The target was a bacterial virulence factor domain-containing protein, or possibly one domain of it.

Target sequence: MAKLISIYWRDIPSQVIAKKGRTSAKVQLSERFQVAIDKAAMRAGKQGSAEYLDDWRRSYSDCGDNLDKAASEAAEKYELEYSDDRLTLLAKAKGLDPEKENHPEIEKSNGD

Starting antibody Fv, with each chain numbered sequentially: VH: EVQLVESGGGLVQPGGSLRLSCAASGFTFDDYAMSWVRQAPGKGLEWVSVIDDDGLSLYADSVKGRFTISRHNSKNTLYLQMNSLRAEDTAVYYCARDTLLSSVWGQGTTVTVSS VL: DIVMTQSPSFLSASVGDRVTITCRASQGLFFNLAWYQQKPGKAPKLLIYAADSLESGVPSRFSGSGSGTEFTLTISSLQPEDFATYYCQQTLAPFLWTFGQGTKLEIK

All structures and outcomes described here were predicted by computation, and none was measured in an experiment.

The first variant combined heavy Asp52Glu with light Phe30Trp and Phe31Thr, and predicted affinity decreased sharply. In the starting design, heavy Asp52 had rested on the target's Met42, light Phe30 on its Ile7, Trp56 and Arg58, and light Phe31 on its Ile17 and Lys26. The variant could not be placed reliably, so the cause was unclear. The starting design remained the template, the best design so far and the basis for further mutations.

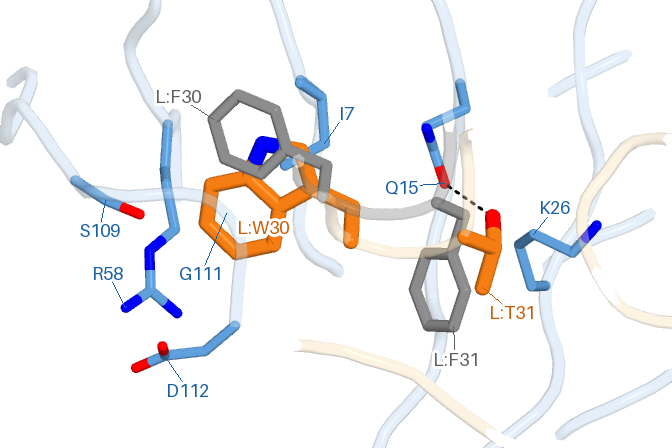
Light Phe30Trp and Phe31Thr near the target's Ile7, Lys26 and Arg58, with old side chains gray, new ones orange and target residues blue. Each close-up shows one of several predicted models, with close polar atoms joined by dashes; a bond that most other predictions lack is treated as absent in the text.

Heavy Leu58Tyr with light Phe31Asp and Asn32Tyr came out far ahead in the prediction. Heavy Tyr58, in CDR-H2, kept the leucine's contact with the target's Met42 and added a hydrogen bond to that residue's backbone. In CDR-L1, light Asp31 traded nonpolar packing for a salt bridge to the target's Lys26 and a hydrogen bond to its Gln15. Light Tyr32 preserved the asparagine's bond to the target's Gln15 while also bonding to Ser14 and packing against Trp56. Tyrosine offers both a ring and a hydroxyl, which plausibly suited these mixed surfaces. The three mutations shared the credit and entered the template together.

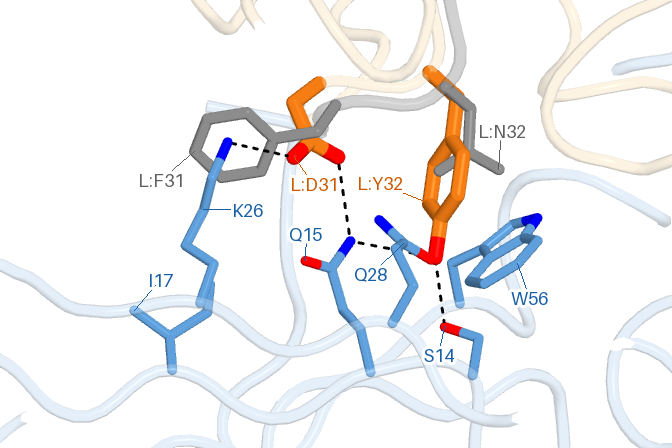
Light Phe31Asp and Asn32Tyr with the target's Ser14, Gln15, Lys26 and Trp56.

Predicted affinity decreased with heavy Asp53Ser and light Tyr32Ile. Heavy Asp53 had formed salt bridges with Lys39 and Arg43 on a target helix, whereas the neutral serine only grazed Lys39. Light Ile32 still reached the target's Trp56 but had no hydroxyl to offer Ser14 or Gln15. Either loss of polar pairing could have explained the result, and both mutations were dropped.

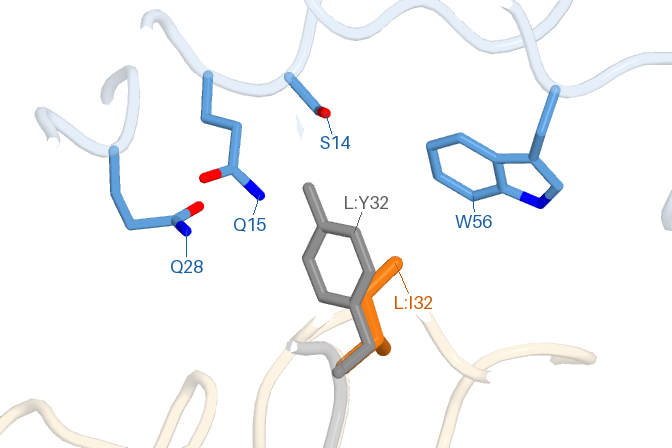
Light Tyr32Ile beside the target's Ser14, Gln15 and Trp56.

A variant carrying light Gly28Asn, Ala50Gln and Leu96Tyr came out behind in the prediction. Light Gln50 in CDR-L2 hydrogen-bonded to the target's Gln15, Lys26 and Gln28, where alanine had made little contact, and light Asn28 bonded to the backbone of the target's Ser109. However, light Tyr96 largely lost the leucine's packing on the target's Ser49, and heavy Asp98 came close to the target's like-charged Asp38. Extra hydrogen bonds did not guarantee a better design, and the template stood.

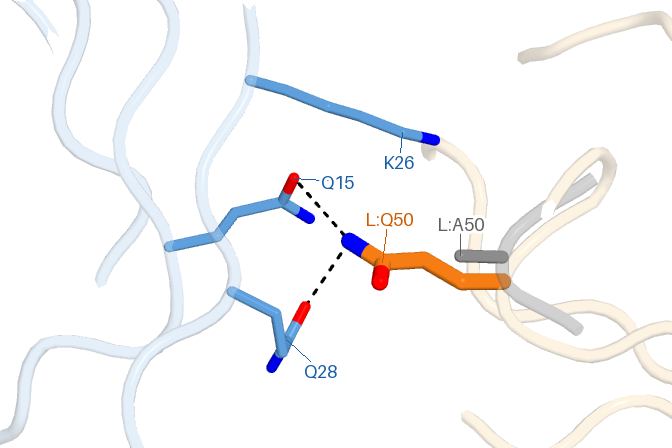
Light Ala50Gln with the target's Gln15, Lys26 and Gln28.

Pairing heavy Leu101Gln with light Asp31Phe decreased predicted affinity. Heavy Gln101 in CDR-H3 kept the leucine's contact with the target's Gln34 but lost the one with Gln28. The restored light Phe31 lay against the target's Gln15, Ile17 and Lys26, without the aspartate's hydrogen bond or salt bridge. This suggested that charge pairing served that strand surface better than bulk, although the heavy mutation may also have contributed. Neither was kept.

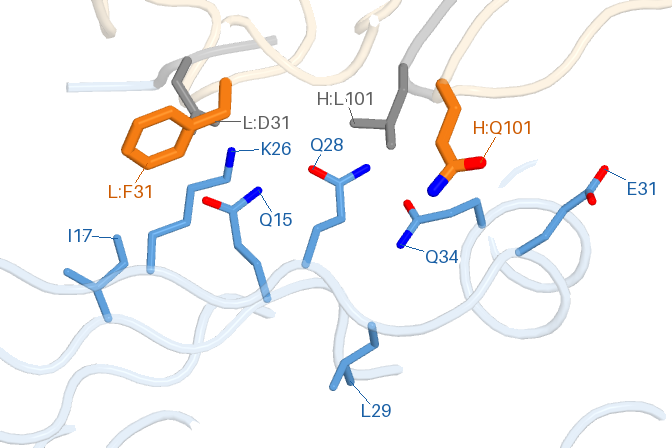
Light Asp31Phe and heavy Leu101Gln with the target's Gln15, Lys26, Gln28 and Gln34.

Heavy Asp52Pro and Tyr58Lys, together with light Tyr32Pro, fell far behind in the prediction. Both original heavy residues had touched the target's Met42, and light Tyr32 had engaged its Ser14, Gln15 and Trp56. No dependable pose emerged for the variant. Proline restricts the backbone and may have distorted the loops, while losing both tyrosines could also have been costly. The template was retained.

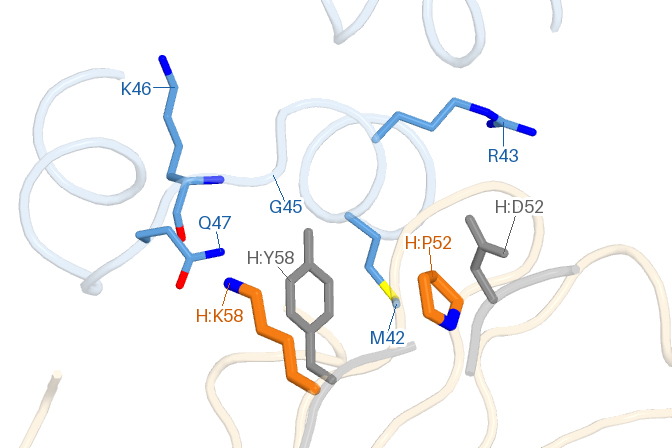
Heavy Tyr58Lys and Asp52Pro near the target's Met42 and Arg43, with the variant laid onto the earlier design's pose.

With light Phe30Ile and Phe95Asp, predicted affinity decreased. Light Phe30 had spanned the target's Ile7, Trp56, Arg58 and C-terminal tail, but isoleucine reached only Trp56. In CDR-L3, light Asp95 still touched the target's Met42 and bonded to the backbone of Gln47, yet gave up the ring's packing on Ala41 and Tyr52. A charge was probably a poor match for that nonpolar patch. The pair was discarded.

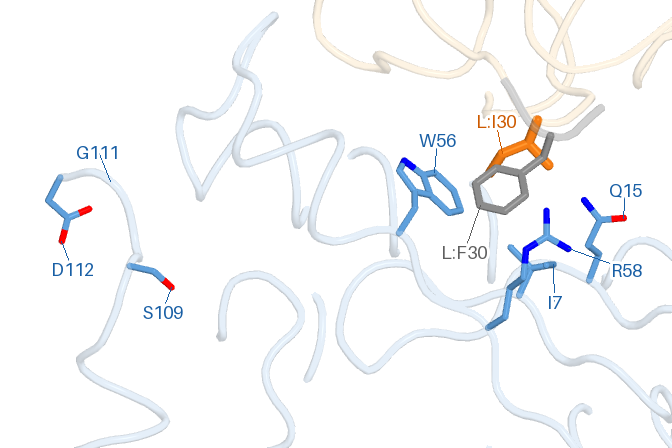
Light Phe30Ile with the target's Ile7, Trp56 and Arg58.

Light Leu29Phe, Leu92Gly and Pro94Asp also came out behind the template in the prediction. Light Phe29 found the target's Trp56, in place of a backbone bond to Gly111. Light Leu92 had covered the target's Leu53 and Trp56 and made a backbone bond to Tyr52, while light Pro94 had rested on its Asp38 and Tyr52. Neither replacement held a lasting contact. Glycine has no side chain to bury, and aspartate may have been repelled by the target's Asp38. None was carried forward.

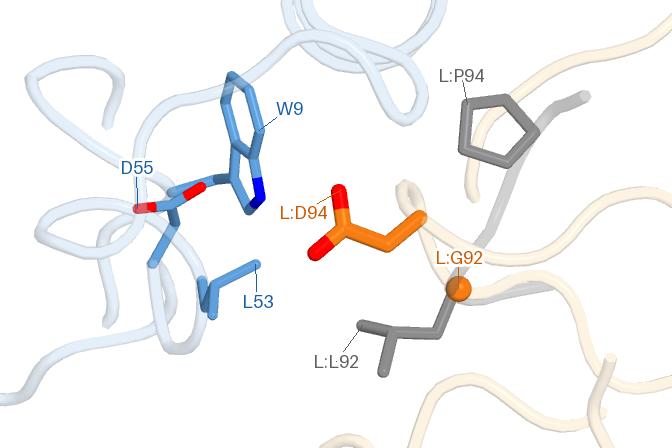
Light Pro94Asp and Leu92Gly with the target's Trp9, Leu53 and Asp55, the old binder laid onto the new pose.

Heavy Leu100Lys with light Ala93Met increased predicted affinity. Heavy Leu100 had simply packed on the target's Gln34, Ile37 and Trp56. Lysine stayed against Gln34 and added a salt bridge to the target's Asp38 and a hydrogen bond to its Tyr52, apparently using both its hydrocarbon stem and its charged tip. Light Met93 extended the alanine's contact with the target's Tyr52 to Ser49. Although heavy Arg97 lost its salt bridge to the target's Glu31, this variant became the template.

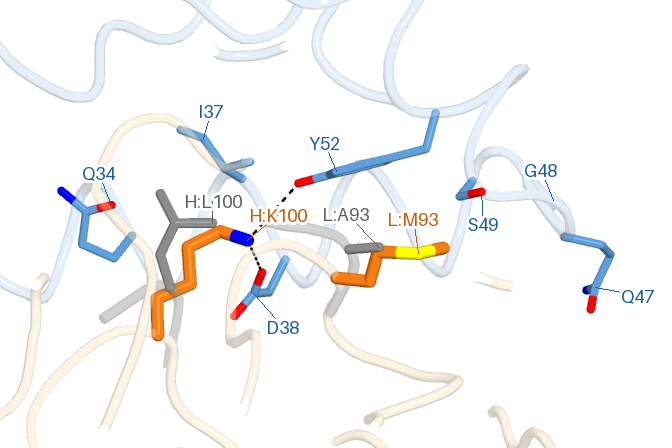
Heavy Leu100Lys and light Ala93Met with the target's Gln34, Asp38, Ser49 and Tyr52.

Heavy Leu56Ile and light Phe30Leu left predicted affinity essentially unchanged. Heavy Ile56 kept contact with the target's Arg43 but not Met42. Light Leu30 held the target's Trp56 while releasing Ile7 and the tail, which suggested that the ring's wider reach was dispensable. By inference, the earlier setback with light Phe30Ile may have owed more to light Phe95Asp. The template did not change.

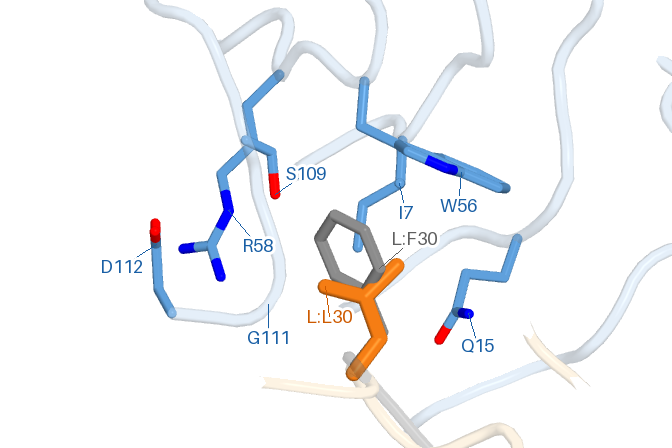
Light Phe30Leu with the target's Ile7, Trp56 and Arg58.

A large decrease in predicted affinity followed light Asp31Phe, Tyr32Asn and Pro94Lys. Light Phe31 again replaced a salt bridge and hydrogen bonds with packing around the target's Lys26. Light Asn32 bonded to the target's Gln15 but lost the tyrosine's contacts with Ser14, Gln34 and Trp56. Light Lys94 paired with the target's Glu31, leaving the proline's site on Asp38, Met42 and Tyr52. The new salt bridge evidently could not offset these losses, and the variant was set aside.

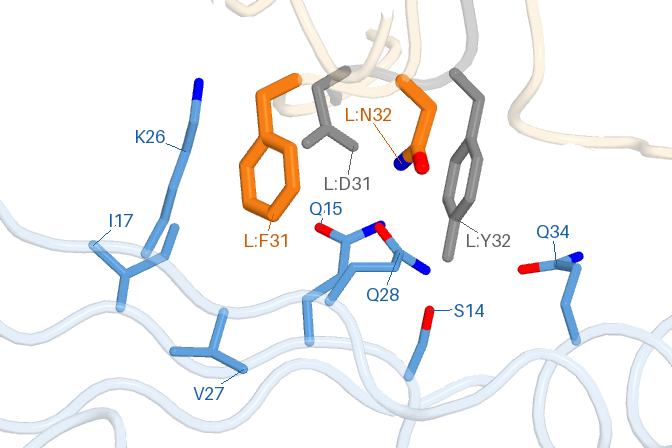
Light Asp31Phe and Tyr32Asn with the target's Ser14, Gln15, Lys26 and Gln34.

Heavy Ala33Leu with light Phe30Leu and Leu92Ile came out ahead in the prediction. Heavy Ala33 in CDR-H1 had made no stable contact, whereas leucine reached the target's helix at Asp38, Lys39 and Met42. Light Leu30 gave up the target's tail but retained Ile7 and Trp56. Light Ile92 preserved the packing on the target's Leu53 and Trp56 and the backbone bond to Tyr52. Filling the space beside the helix was the likeliest benefit, though no variant isolated it. All three joined the template.

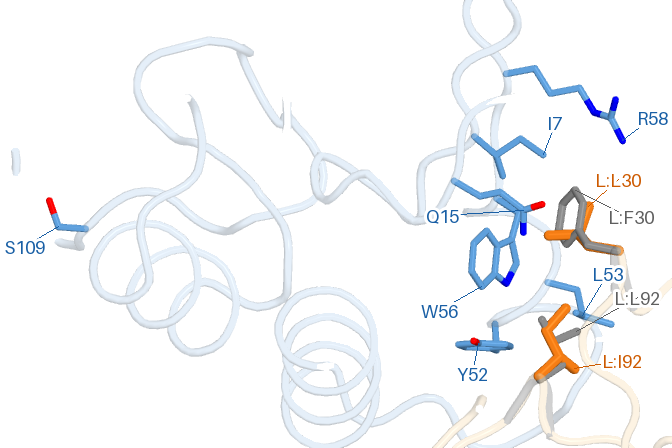
Light Phe30Leu and Leu92Ile with the target's Ile7, Tyr52, Leu53 and Trp56.

Predicted affinity decreased steeply with heavy Lys100Tyr and light Ile92Leu and Pro94Ser. Heavy Tyr100 touched only the target's Gln34, forfeiting the salt bridge to Asp38, the bond to Tyr52 and the packing on Ile37 and Trp56. Light Ser94 hydrogen-bonded to the target's Asp38 but lost the proline's fit against Ala41, Met42 and Tyr52. Light Leu92 matched the isoleucine's contacts, so the other two mutations were the more probable causes. The template stayed.

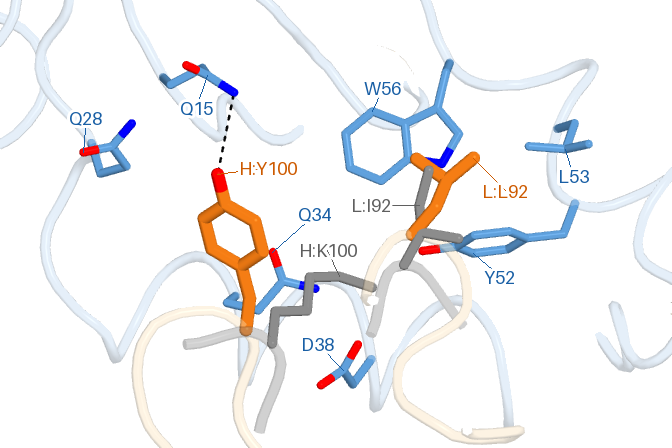
Heavy Lys100Tyr and light Ile92Leu with the target's Gln34, Asp38, Tyr52 and Trp56.

Heavy Leu56Ile with light Trp97Ala came out about level in the prediction and was not adopted. Isoleucine packed on the target's Met42 and Arg43 as leucine had. Neither residue at light position 97 steadily touched the target, which may explain why so large a size change was tolerated.

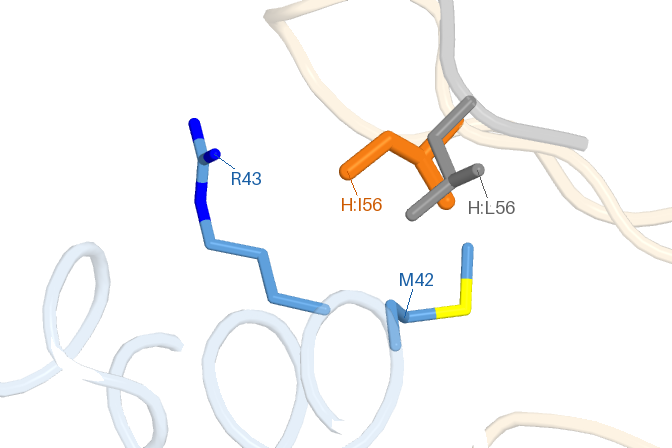
Heavy Leu56Ile against the target's Met42 and Arg43.

Combining heavy Leu56Ile with light Leu29Ile made no appreciable difference to predicted affinity. The heavy contacts with the target's Met42 and Arg43 persisted, and light position 29 went from no stable contact to merely brushing the target's Gly111. Both swaps preserved size and nonpolar character, and neither was retained.

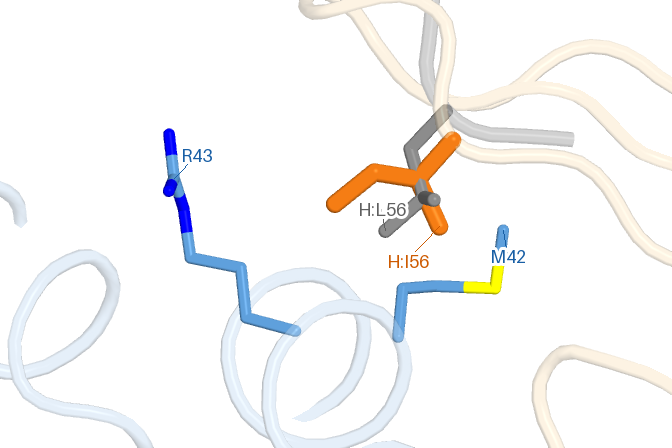
Heavy Leu56Ile beside the target's Met42 and Arg43.

Predicted affinity held roughly steady with heavy Asp30Ser, Leu56Ile and Ser103Gly. Heavy Ser30 lost only a marginal contact with the target's Lys39, heavy Ile56 again reproduced the leucine's packing, and heavy position 103 had no regular contact either way. Heavy Lys100 lost some packing without evident cost. The template was kept.

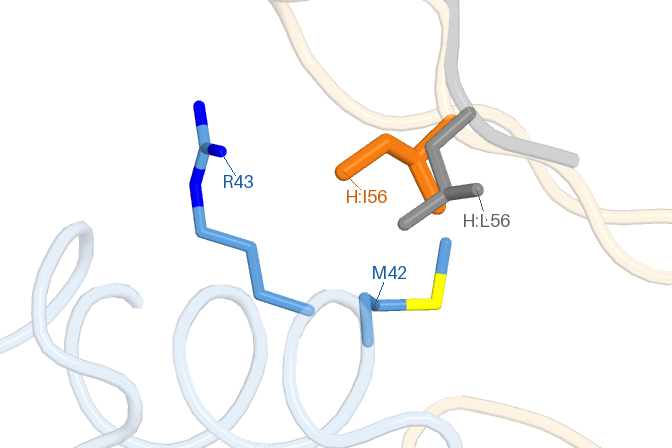
Heavy Leu56Ile with the target's Met42 and Arg43.

Heavy Leu56Ile and Ser57Thr came out about even with the template in the prediction. Heavy Ile56 still lay on the target's Met42 and Arg43, while neither serine nor threonine at heavy position 57 engaged the target. These conservative mutations were also left out.

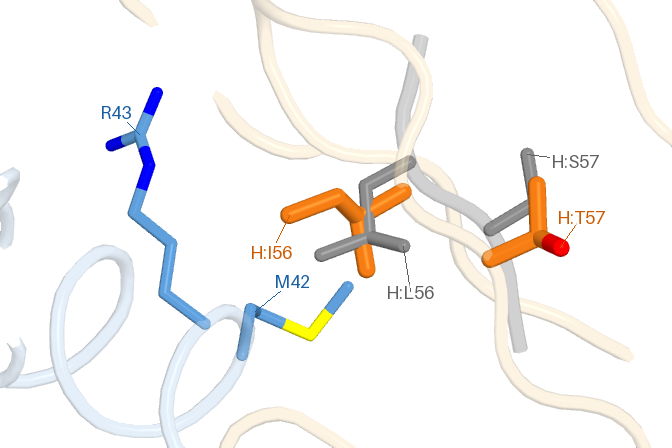
Heavy Leu56Ile and Ser57Thr near the target's Met42 and Arg43.

The best design overall therefore carried heavy Ala33Leu, Leu58Tyr and Leu100Lys, with light Phe30Leu, Phe31Asp, Asn32Tyr, Leu92Ile and Ala93Met. It came out far ahead of the start in the prediction, with a confidently modelled interface.

Its sequence was: VH: EVQLVESGGGLVQPGGSLRLSCAASGFTFDDYLMSWVRQAPGKGLEWVSVIDDDGLSYYADSVKGRFTISRHNSKNTLYLQMNSLRAEDTAVYYCARDTKLSSVWGQGTTVTVSS VL: DIVMTQSPSFLSASVGDRVTITCRASQGLLDYLAWYQQKPGKAPKLLIYAADSLESGVPSRFSGSGSGTEFTLTISSLQPEDFATYYCQQTIMPFLWTFGQGTKLEIK

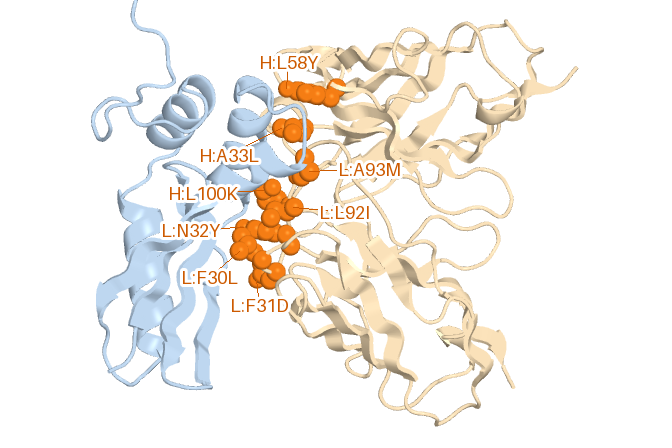
The whole final complex, with the target pale blue, the binder pale orange and side chains that differ from the start as orange spheres.

Taken together, the predictions favored complementary charges at three sites: light Asp31 facing the target's Lys26, heavy Lys100 facing its Asp38, and heavy Asp53 and Asp54 facing its Lys39 and Arg43 patch. They also favored nonpolar cover for the target's Met42, from heavy Leu33, Val50 and Leu56 and light Pro94, and for its Tyr52, Leu53 and Trp56, from light Leu30, Ile92 and Met93. Tyrosine suited light position 32 and heavy position 58, where packing and hydrogen bonding could be combined. Leucine and isoleucine appeared interchangeable at heavy position 56.

Because mutations came in groups, the warnings were inferences. The predictions argued against removing those charge pairs or tyrosines, replacing light Pro94 with a polar or charged residue, putting glycine at light position 92 or aspartate at light position 95, and trading established packing for a new polar bond.